# Fitting an antibody to a charged helical surface of ComFB

How can an antibody grip a surface where charge and nonpolar character sit side by side? This site on the late competence development protein ComFB, from Spongiibacter, is mostly helical and mixes arginines and histidines with tyrosines and small alanines. Burying its charged and polar groups means replacing the water they lose, while its rings and methyl groups call for a close fit.

Target sequence: MFVVNEATNLMEALVAEEFDAVQVSQRYDHHYVQDLYCLTMNALQPRYVRFVEEARKALTTEERSLLSASIQQAIHDAHALLATERRRLHRQAL

Starting antibody Fv: VH: EVQLVESGGGLVQPDGSLRLSCAVSGYSITSSYEWNWIRQAPGKGLEWVASVEYDGFAFYNPSVKGRITISRDDSKNTFYLQMNSLRAEDTAVYYCARDYDEDVPDGLDVWGQGTLVTVSS VL: DIQLTQSPSSLSASVGDRVTITCRASQSVSLKGDSFLNWYQQKPGKAPKLLIYAASRLQSGVPSRFSGSGSGTDFTLTISSLQPEDFATYYCQQAYDPEGTFGQGTKVEIK

The prefixes H: and L: mark the antibody's heavy and light chains, each numbered sequentially, and unprefixed residues belong to the target. All structures and binding changes here come from a computer model judging predicted interfaces, and none is measured. Each candidate is built from and compared with the reference, the best design up to that point.

## 1. H:D55Q and L:Y96E

Problem: What happens when H:D55Q in CDR-H2 is combined with L:Y96E in CDR-L3?

Solution: Predicted affinity decreases sharply, and the reference stays. In the reference, H:Asp55 forms a salt bridge with Arg86, while L:Tyr96 lies against His76, His79 and Ala80 and hydrogen-bonds to the His76 backbone. The candidate cannot be placed reliably, so its contacts are unknown. Removing a charge partner for Arg86 and replacing a well-packed ring with a carboxylate could both be costly, but their effects cannot be separated.

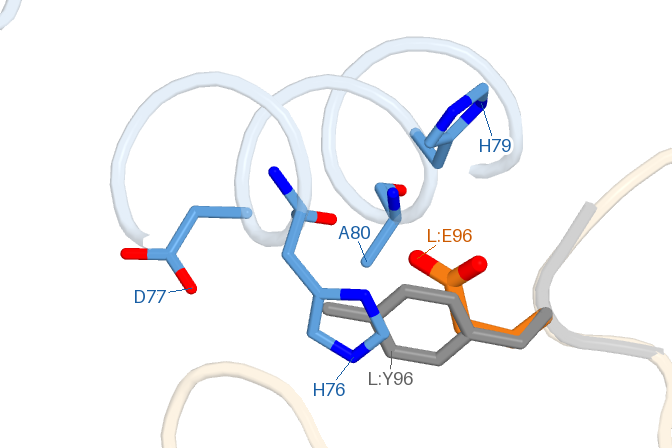
L:Y96E is laid onto the earlier design's pose beside His76, Asp77, His79 and Ala80, with the old side chain gray, the new one orange and target residues blue. Dashes in these pictures mark polar contacts in a single prediction; the discussion ignores those that don't recur across predictions.

## 2. L:Q27S

Problem: How does the shorter polar side chain of L:Q27S fare in CDR-L1?

Solution: Predicted affinity is essentially unchanged, so the reference is kept. L:Gln27 rests against His76 and hydrogen-bonds to it, whereas serine only grazes it. Elsewhere, H:Phe57 gains contact with Arg86. The glutamine's bond may be worth little, perhaps because water can serve the same partners, or the new contact may offset its loss.

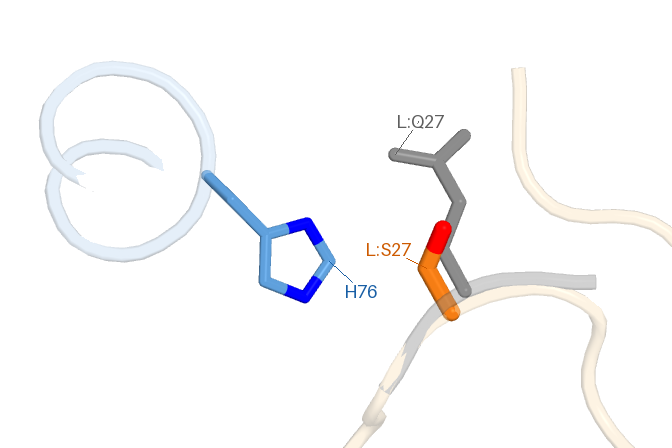
L:Q27S is shown with the target's His76.

## 3. L:Y96F

Problem: What follows when L:Y96F removes a hydroxyl from CDR-L3?

Solution: The candidate is a better predicted binder and becomes the reference. The tyrosine's hydrogen bond to the His76 backbone disappears. Phenylalanine keeps the contacts with His76 and Ala80, touches Asp77 in place of His79, and makes a hydrogen bond between its own backbone and that of Ala80. L:Pro98 now reaches His79 and H:Phe57 meets Arg86, although L:Glu99 no longer lies against Tyr28. The ring appears to be the useful part, and without the hydroxyl it may settle more comfortably on the helix.

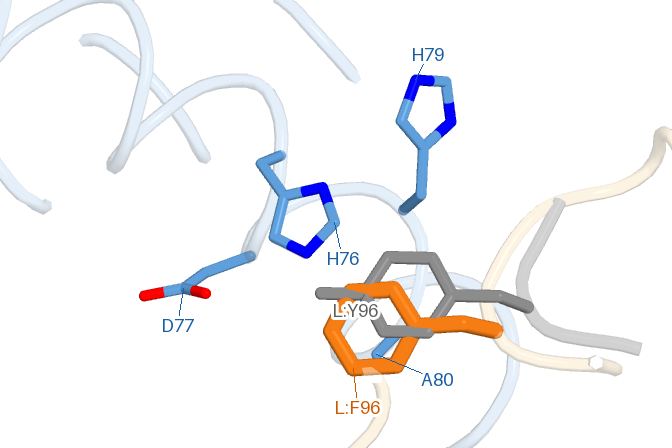
L:Y96F is shown with His76, Asp77, His79 and Ala80.

## 4. H:Y33Q and H:Y54T

Problem: What is the effect of H:Y33Q in CDR-H1 together with H:Y54T in CDR-H2?

Solution: This pair is predicted to impair binding severely and is dropped. In the reference, H:Tyr33 spans Arg86, Arg87 and His90, and H:Tyr54 also leans on His90. No trustworthy arrangement emerges for the candidate. Aromatic faces suit arginine and histidine side chains, and glutamine and threonine probably cannot supply the same surface, though neither substitution can be blamed individually.

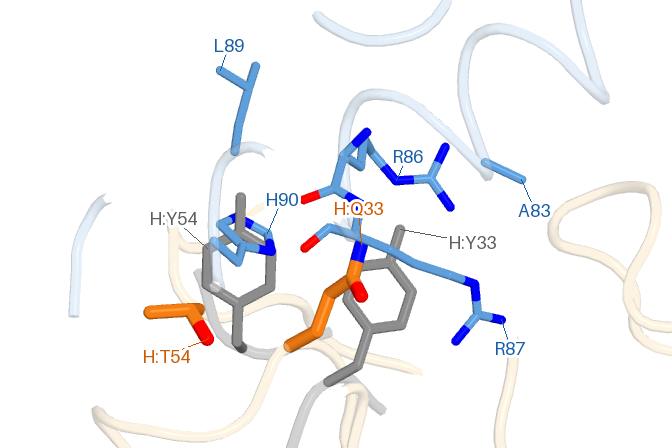
H:Y33Q and H:Y54T are shown with Ala83, Arg86, Arg87, Leu89 and His90.

## 5. L:D97T

Problem: How does L:D97T, which neutralizes a charge in CDR-L3, affect the design?

Solution: Predicted affinity increases, and L:D97T joins L:Y96F in the reference. Aspartate and threonine both sit against His79, and L:Glu99 recovers its contact with Tyr28. The aspartate has no salt bridge to repay the cost of shielding its charge from water, so a neutral side chain with a methyl group plausibly makes a similar contact more cheaply.

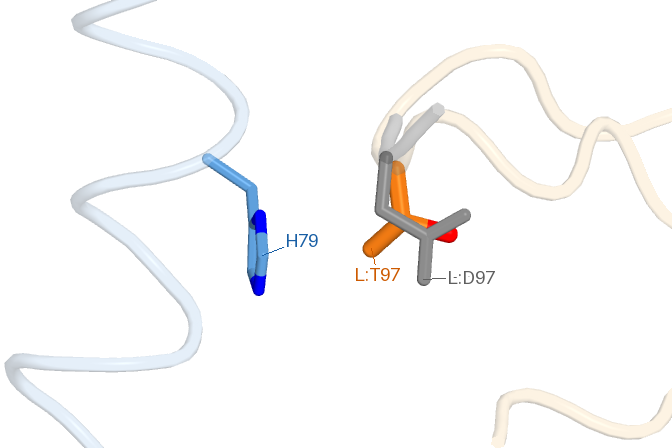
L:D97T is shown with His79.

## 6. L:P98F

Problem: What does an aromatic ring do in CDR-L3 when introduced by L:P98F?

Solution: The candidate is predicted to bind much more weakly and is set aside. L:Pro98 nestles among Tyr28, Tyr32 and His79, but phenylalanine retains only Tyr28. In the heavy chain, H:Asp101 also stops lying against Arg91. Proline is compact and restricts the backbone, so the larger residue may fit poorly, change the loop's shape, or both.

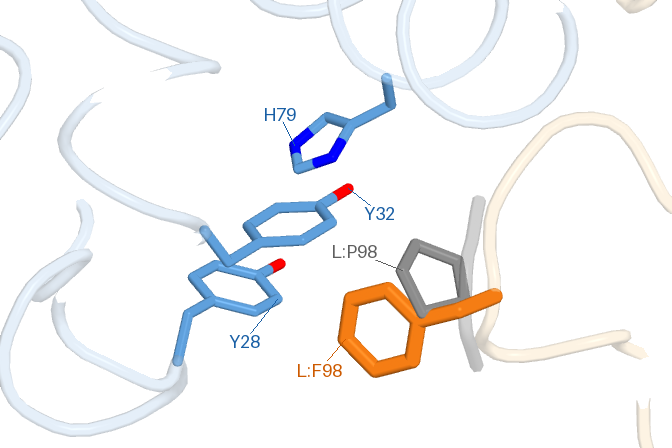
L:P98F is shown with Tyr28, Tyr32 and His79.

## 7. L:E99D

Problem: What comes of shortening an acidic side chain in CDR-L3 through L:E99D?

Solution: The result is a poorer predicted binder, and glutamate stays. L:Glu99 forms a salt bridge with Arg27 while hydrogen-bonding to Tyr28 and resting against it. Aspartate preserves the salt bridge but loses Tyr28. Charge alone therefore seems insufficient, with glutamate's extra methylene providing the reach to engage both neighbours.

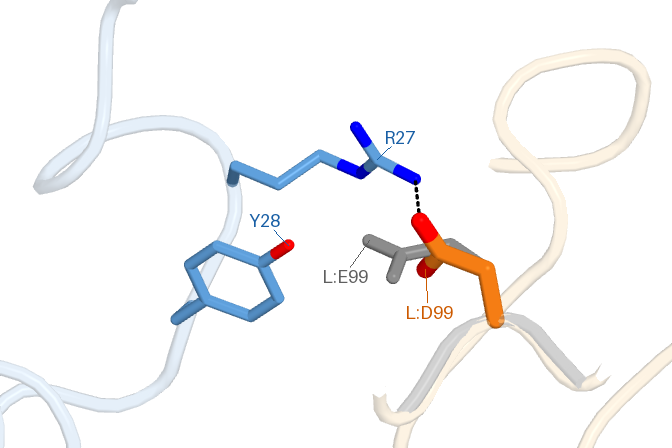
L:E99D is shown with Arg27 and Tyr28.

## 8. L:P98Y

Problem: How does the design respond to L:P98Y in CDR-L3?

Solution: Predicted affinity falls steeply, leaving the reference in place. Where proline fits against Tyr28, Tyr32 and His79, tyrosine merely brushes Tyr32. Close packing is also lost between L:Glu99 and Tyr28 and between H:Asp101 and Arg91. Together with the phenylalanine result, this suggests that a bulky ring here disturbs the interface well beyond its own position.

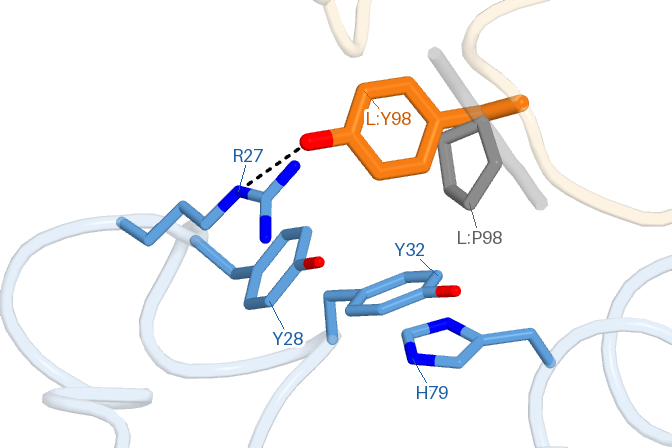
L:P98Y is shown with Arg27, Tyr28, Tyr32 and His79.

## 9. L:S28G and L:S30T

Problem: What do L:S28G and L:S30T do together in CDR-L1?

Solution: Predicted binding holds about level, and neither substitution is adopted here. L:Ser28 hydrogen-bonds to His76 through its backbone, which glycine can do too. At L:30, neither serine nor threonine engages the target consistently. The outcome fits the idea that these side chains contribute little directly.

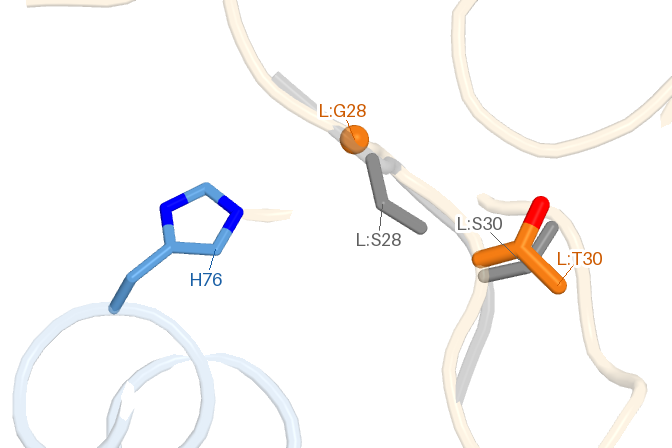
L:S28G and L:S30T are shown with His76.

## 10. H:T30S and H:Y54N

Problem: What results from pairing H:T30S in CDR-H1 with H:Y54N in CDR-H2?

Solution: The pair makes a far poorer predicted binder and is discarded. Threonine and serine at H:30 both only skim His90 and Leu94. H:Asn54 keeps contact with His90 and adds a hydrogen bond to it, while H:Asp101 loses its packing against Arg91. Losing the broad tyrosine ring is a plausible cause, although this candidate does not isolate it.

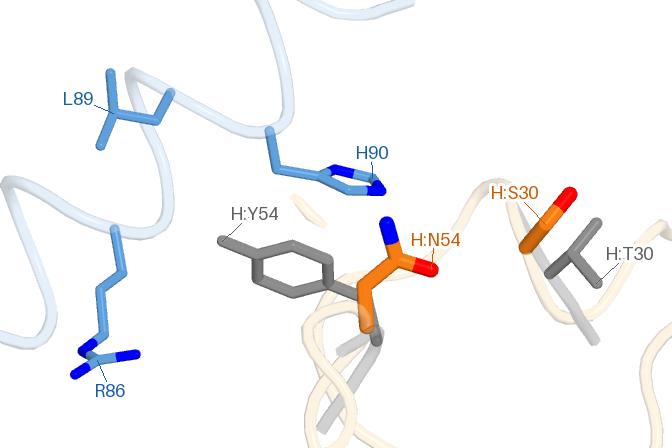
H:Y54N and H:T30S are shown with Arg86, Leu89 and His90.

## 11. H:E102D

Problem: What does H:E102D, a shorter acid in CDR-H3, do to the design?

Solution: There is no appreciable change in predicted affinity, so the reference stands. H:Glu102 has only a glancing contact with Arg91, and the aspartate variant makes a backbone hydrogen bond to it. Neither forms a salt bridge, which may explain why length matters less here than at L:99.

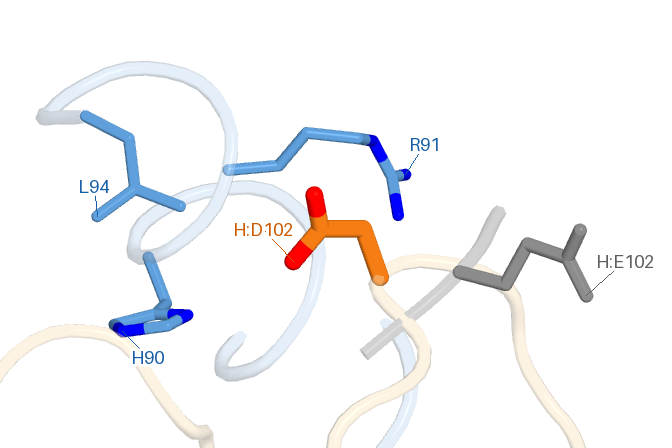
H:E102D is shown with His90, Arg91 and Leu94.

## 12. H:Y54H and H:D99Y

Problem: How does H:Y54H in CDR-H2 fare alongside H:D99Y in CDR-H3?

Solution: Together they are predicted to impair binding greatly and are not kept. Histidine still lies against His90, as tyrosine does, but H:Tyr99 replaces a salt bridge to Arg87 with packing alone. H:Glu34 picks up a salt bridge to Arg87 and H:Tyr33 hydrogen-bonds to Arg86, while H:Asp101 loses its hydrogen bond to His90 and its packing against Arg91. The new interactions apparently fail to compensate, and either substitution could be responsible.

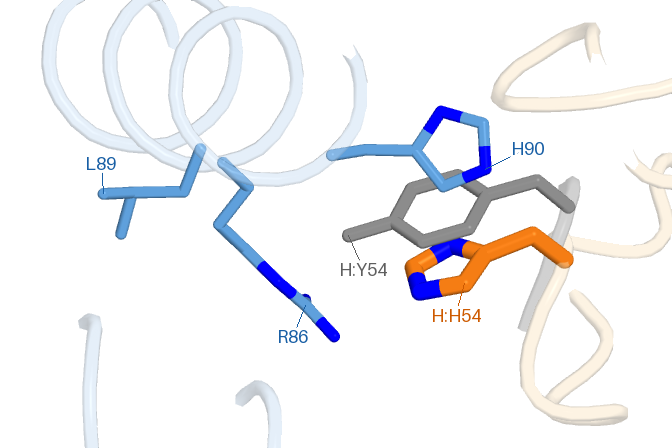
H:Y54H is shown with Arg86, Leu89 and His90.

## 13. H:Y54K and L:E99F

Problem: What is the outcome of H:Y54K in CDR-H2 with L:E99F in CDR-L3?

Solution: Much weaker binding is predicted, and the reference remains. The substitutions remove the ring beside His90 and the acid that engages Arg27 and Tyr28, and the modelled complex is too uncertain to reveal new contacts. Both make the antibody more positive, which probably suits an arginine-rich site poorly, but their shares of the loss are unknown.

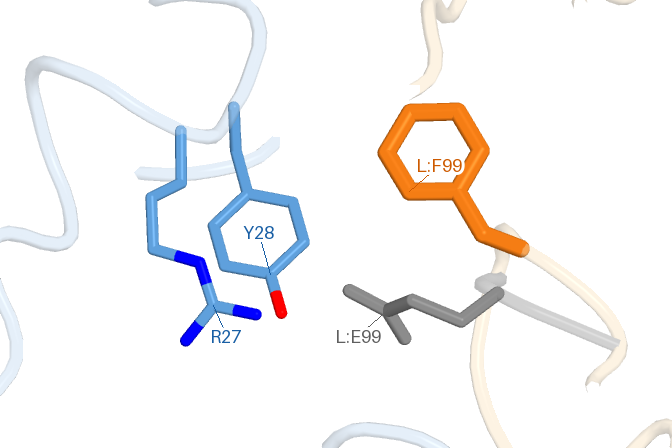
L:E99F is shown with Arg27 and Tyr28.

## 14. H:Y54R

Problem: What does H:Y54R do on its own in CDR-H2?

Solution: Predicted affinity decreases greatly, so tyrosine stays. Arginine keeps contact with His90 and adds a hydrogen bond. However, H:Asp55 loses its salt bridge to Arg86, and H:Asp101 trades its salt bridge and packing with Arg91 for a backbone hydrogen bond. The added positive charge may unsettle these pairs. Neutral replacements also fare badly, albeit alongside other substitutions, so the broader inference is that tyrosine's large, uncharged ring suits this spot.

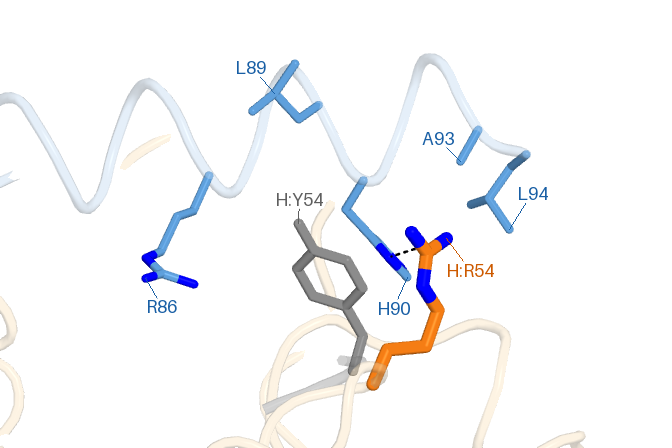
H:Y54R is shown with Arg86, Leu89, His90, Ala93 and Leu94.

## 15. H:F57L and L:S30T

Problem: What happens with H:F57L in CDR-H2 and L:S30T in CDR-L1?

Solution: This candidate is predicted to bind more tightly and becomes the reference. H:Phe57 contacts Asp29, His31 and Arg86, whereas leucine exchanges His31 for Tyr32. L:30 still makes no lasting contact, and H:Asp101 loses its hydrogen bond to His90. A better fit for the branched leucine is a reasonable guess, particularly since L:S30T also appears in the neutral candidate 9, but neither substitution is tested alone.

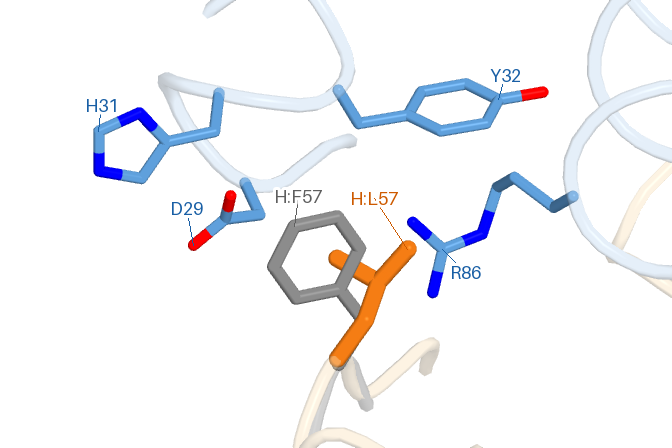
H:F57L is shown with Asp29, His31, Tyr32 and Arg86.

## The resulting design

The best design carries H:F57L, L:S30T, L:Y96F and L:D97T. It is predicted to bind far more tightly than the starting antibody, and its interface is modelled with confidence.

Final sequence: VH: EVQLVESGGGLVQPDGSLRLSCAVSGYSITSSYEWNWIRQAPGKGLEWVASVEYDGLAFYNPSVKGRITISRDDSKNTFYLQMNSLRAEDTAVYYCARDYDEDVPDGLDVWGQGTLVTVSS VL: DIQLTQSPSSLSASVGDRVTITCRASQSVTLKGDSFLNWYQQKPGKAPKLLIYAASRLQSGVPSRFSGSGSGTDFTLTISSLQPEDFATYYCQQAFTPEGTFGQGTKVEIK

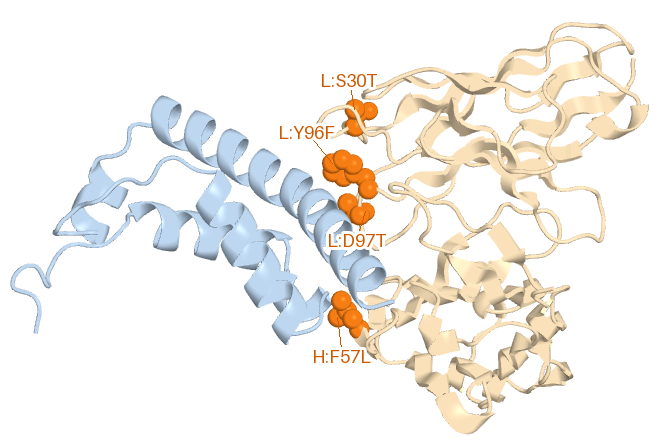
The whole final complex is shown with the target pale blue, the antibody pale orange and the side chains that differ from the start as orange spheres.

## What does this target want from a binder?

On the heavy chain, the predictions favor acids and tyrosines facing the basic helix. H:Glu53 and H:Asp55 pair with Arg86, and H:Asp99, H:Asp101 and H:Asp106 pair with Arg87, with H:Asp101 also reaching Arg91. H:Tyr33 and H:Tyr54 flank His90, while H:Leu57 and H:Phe59 meet Tyr32. Of these positions, only H:54 is tested in isolation.

On the light chain, they favor phenylalanine at L:96 beside His76 and Ala80, neutral threonine at L:97 against His79, compact proline at L:98, and glutamate at L:99, long enough to engage both Arg27 and Tyr28. L:Leu31 and L:Phe36 add nonpolar cover over Ala80. Positions L:27, L:28, L:30 and H:102 appear tolerant of the small changes tried.

The predictions argue against bulky rings at L:98, a shorter acid at L:99, and replacing H:Tyr54, particularly with a positive residue. They also advise caution in removing acids that pair with arginines. An extra hydrogen bond is a poor guide here, as the favored designs keep close packing and charge pairing even when they give one up.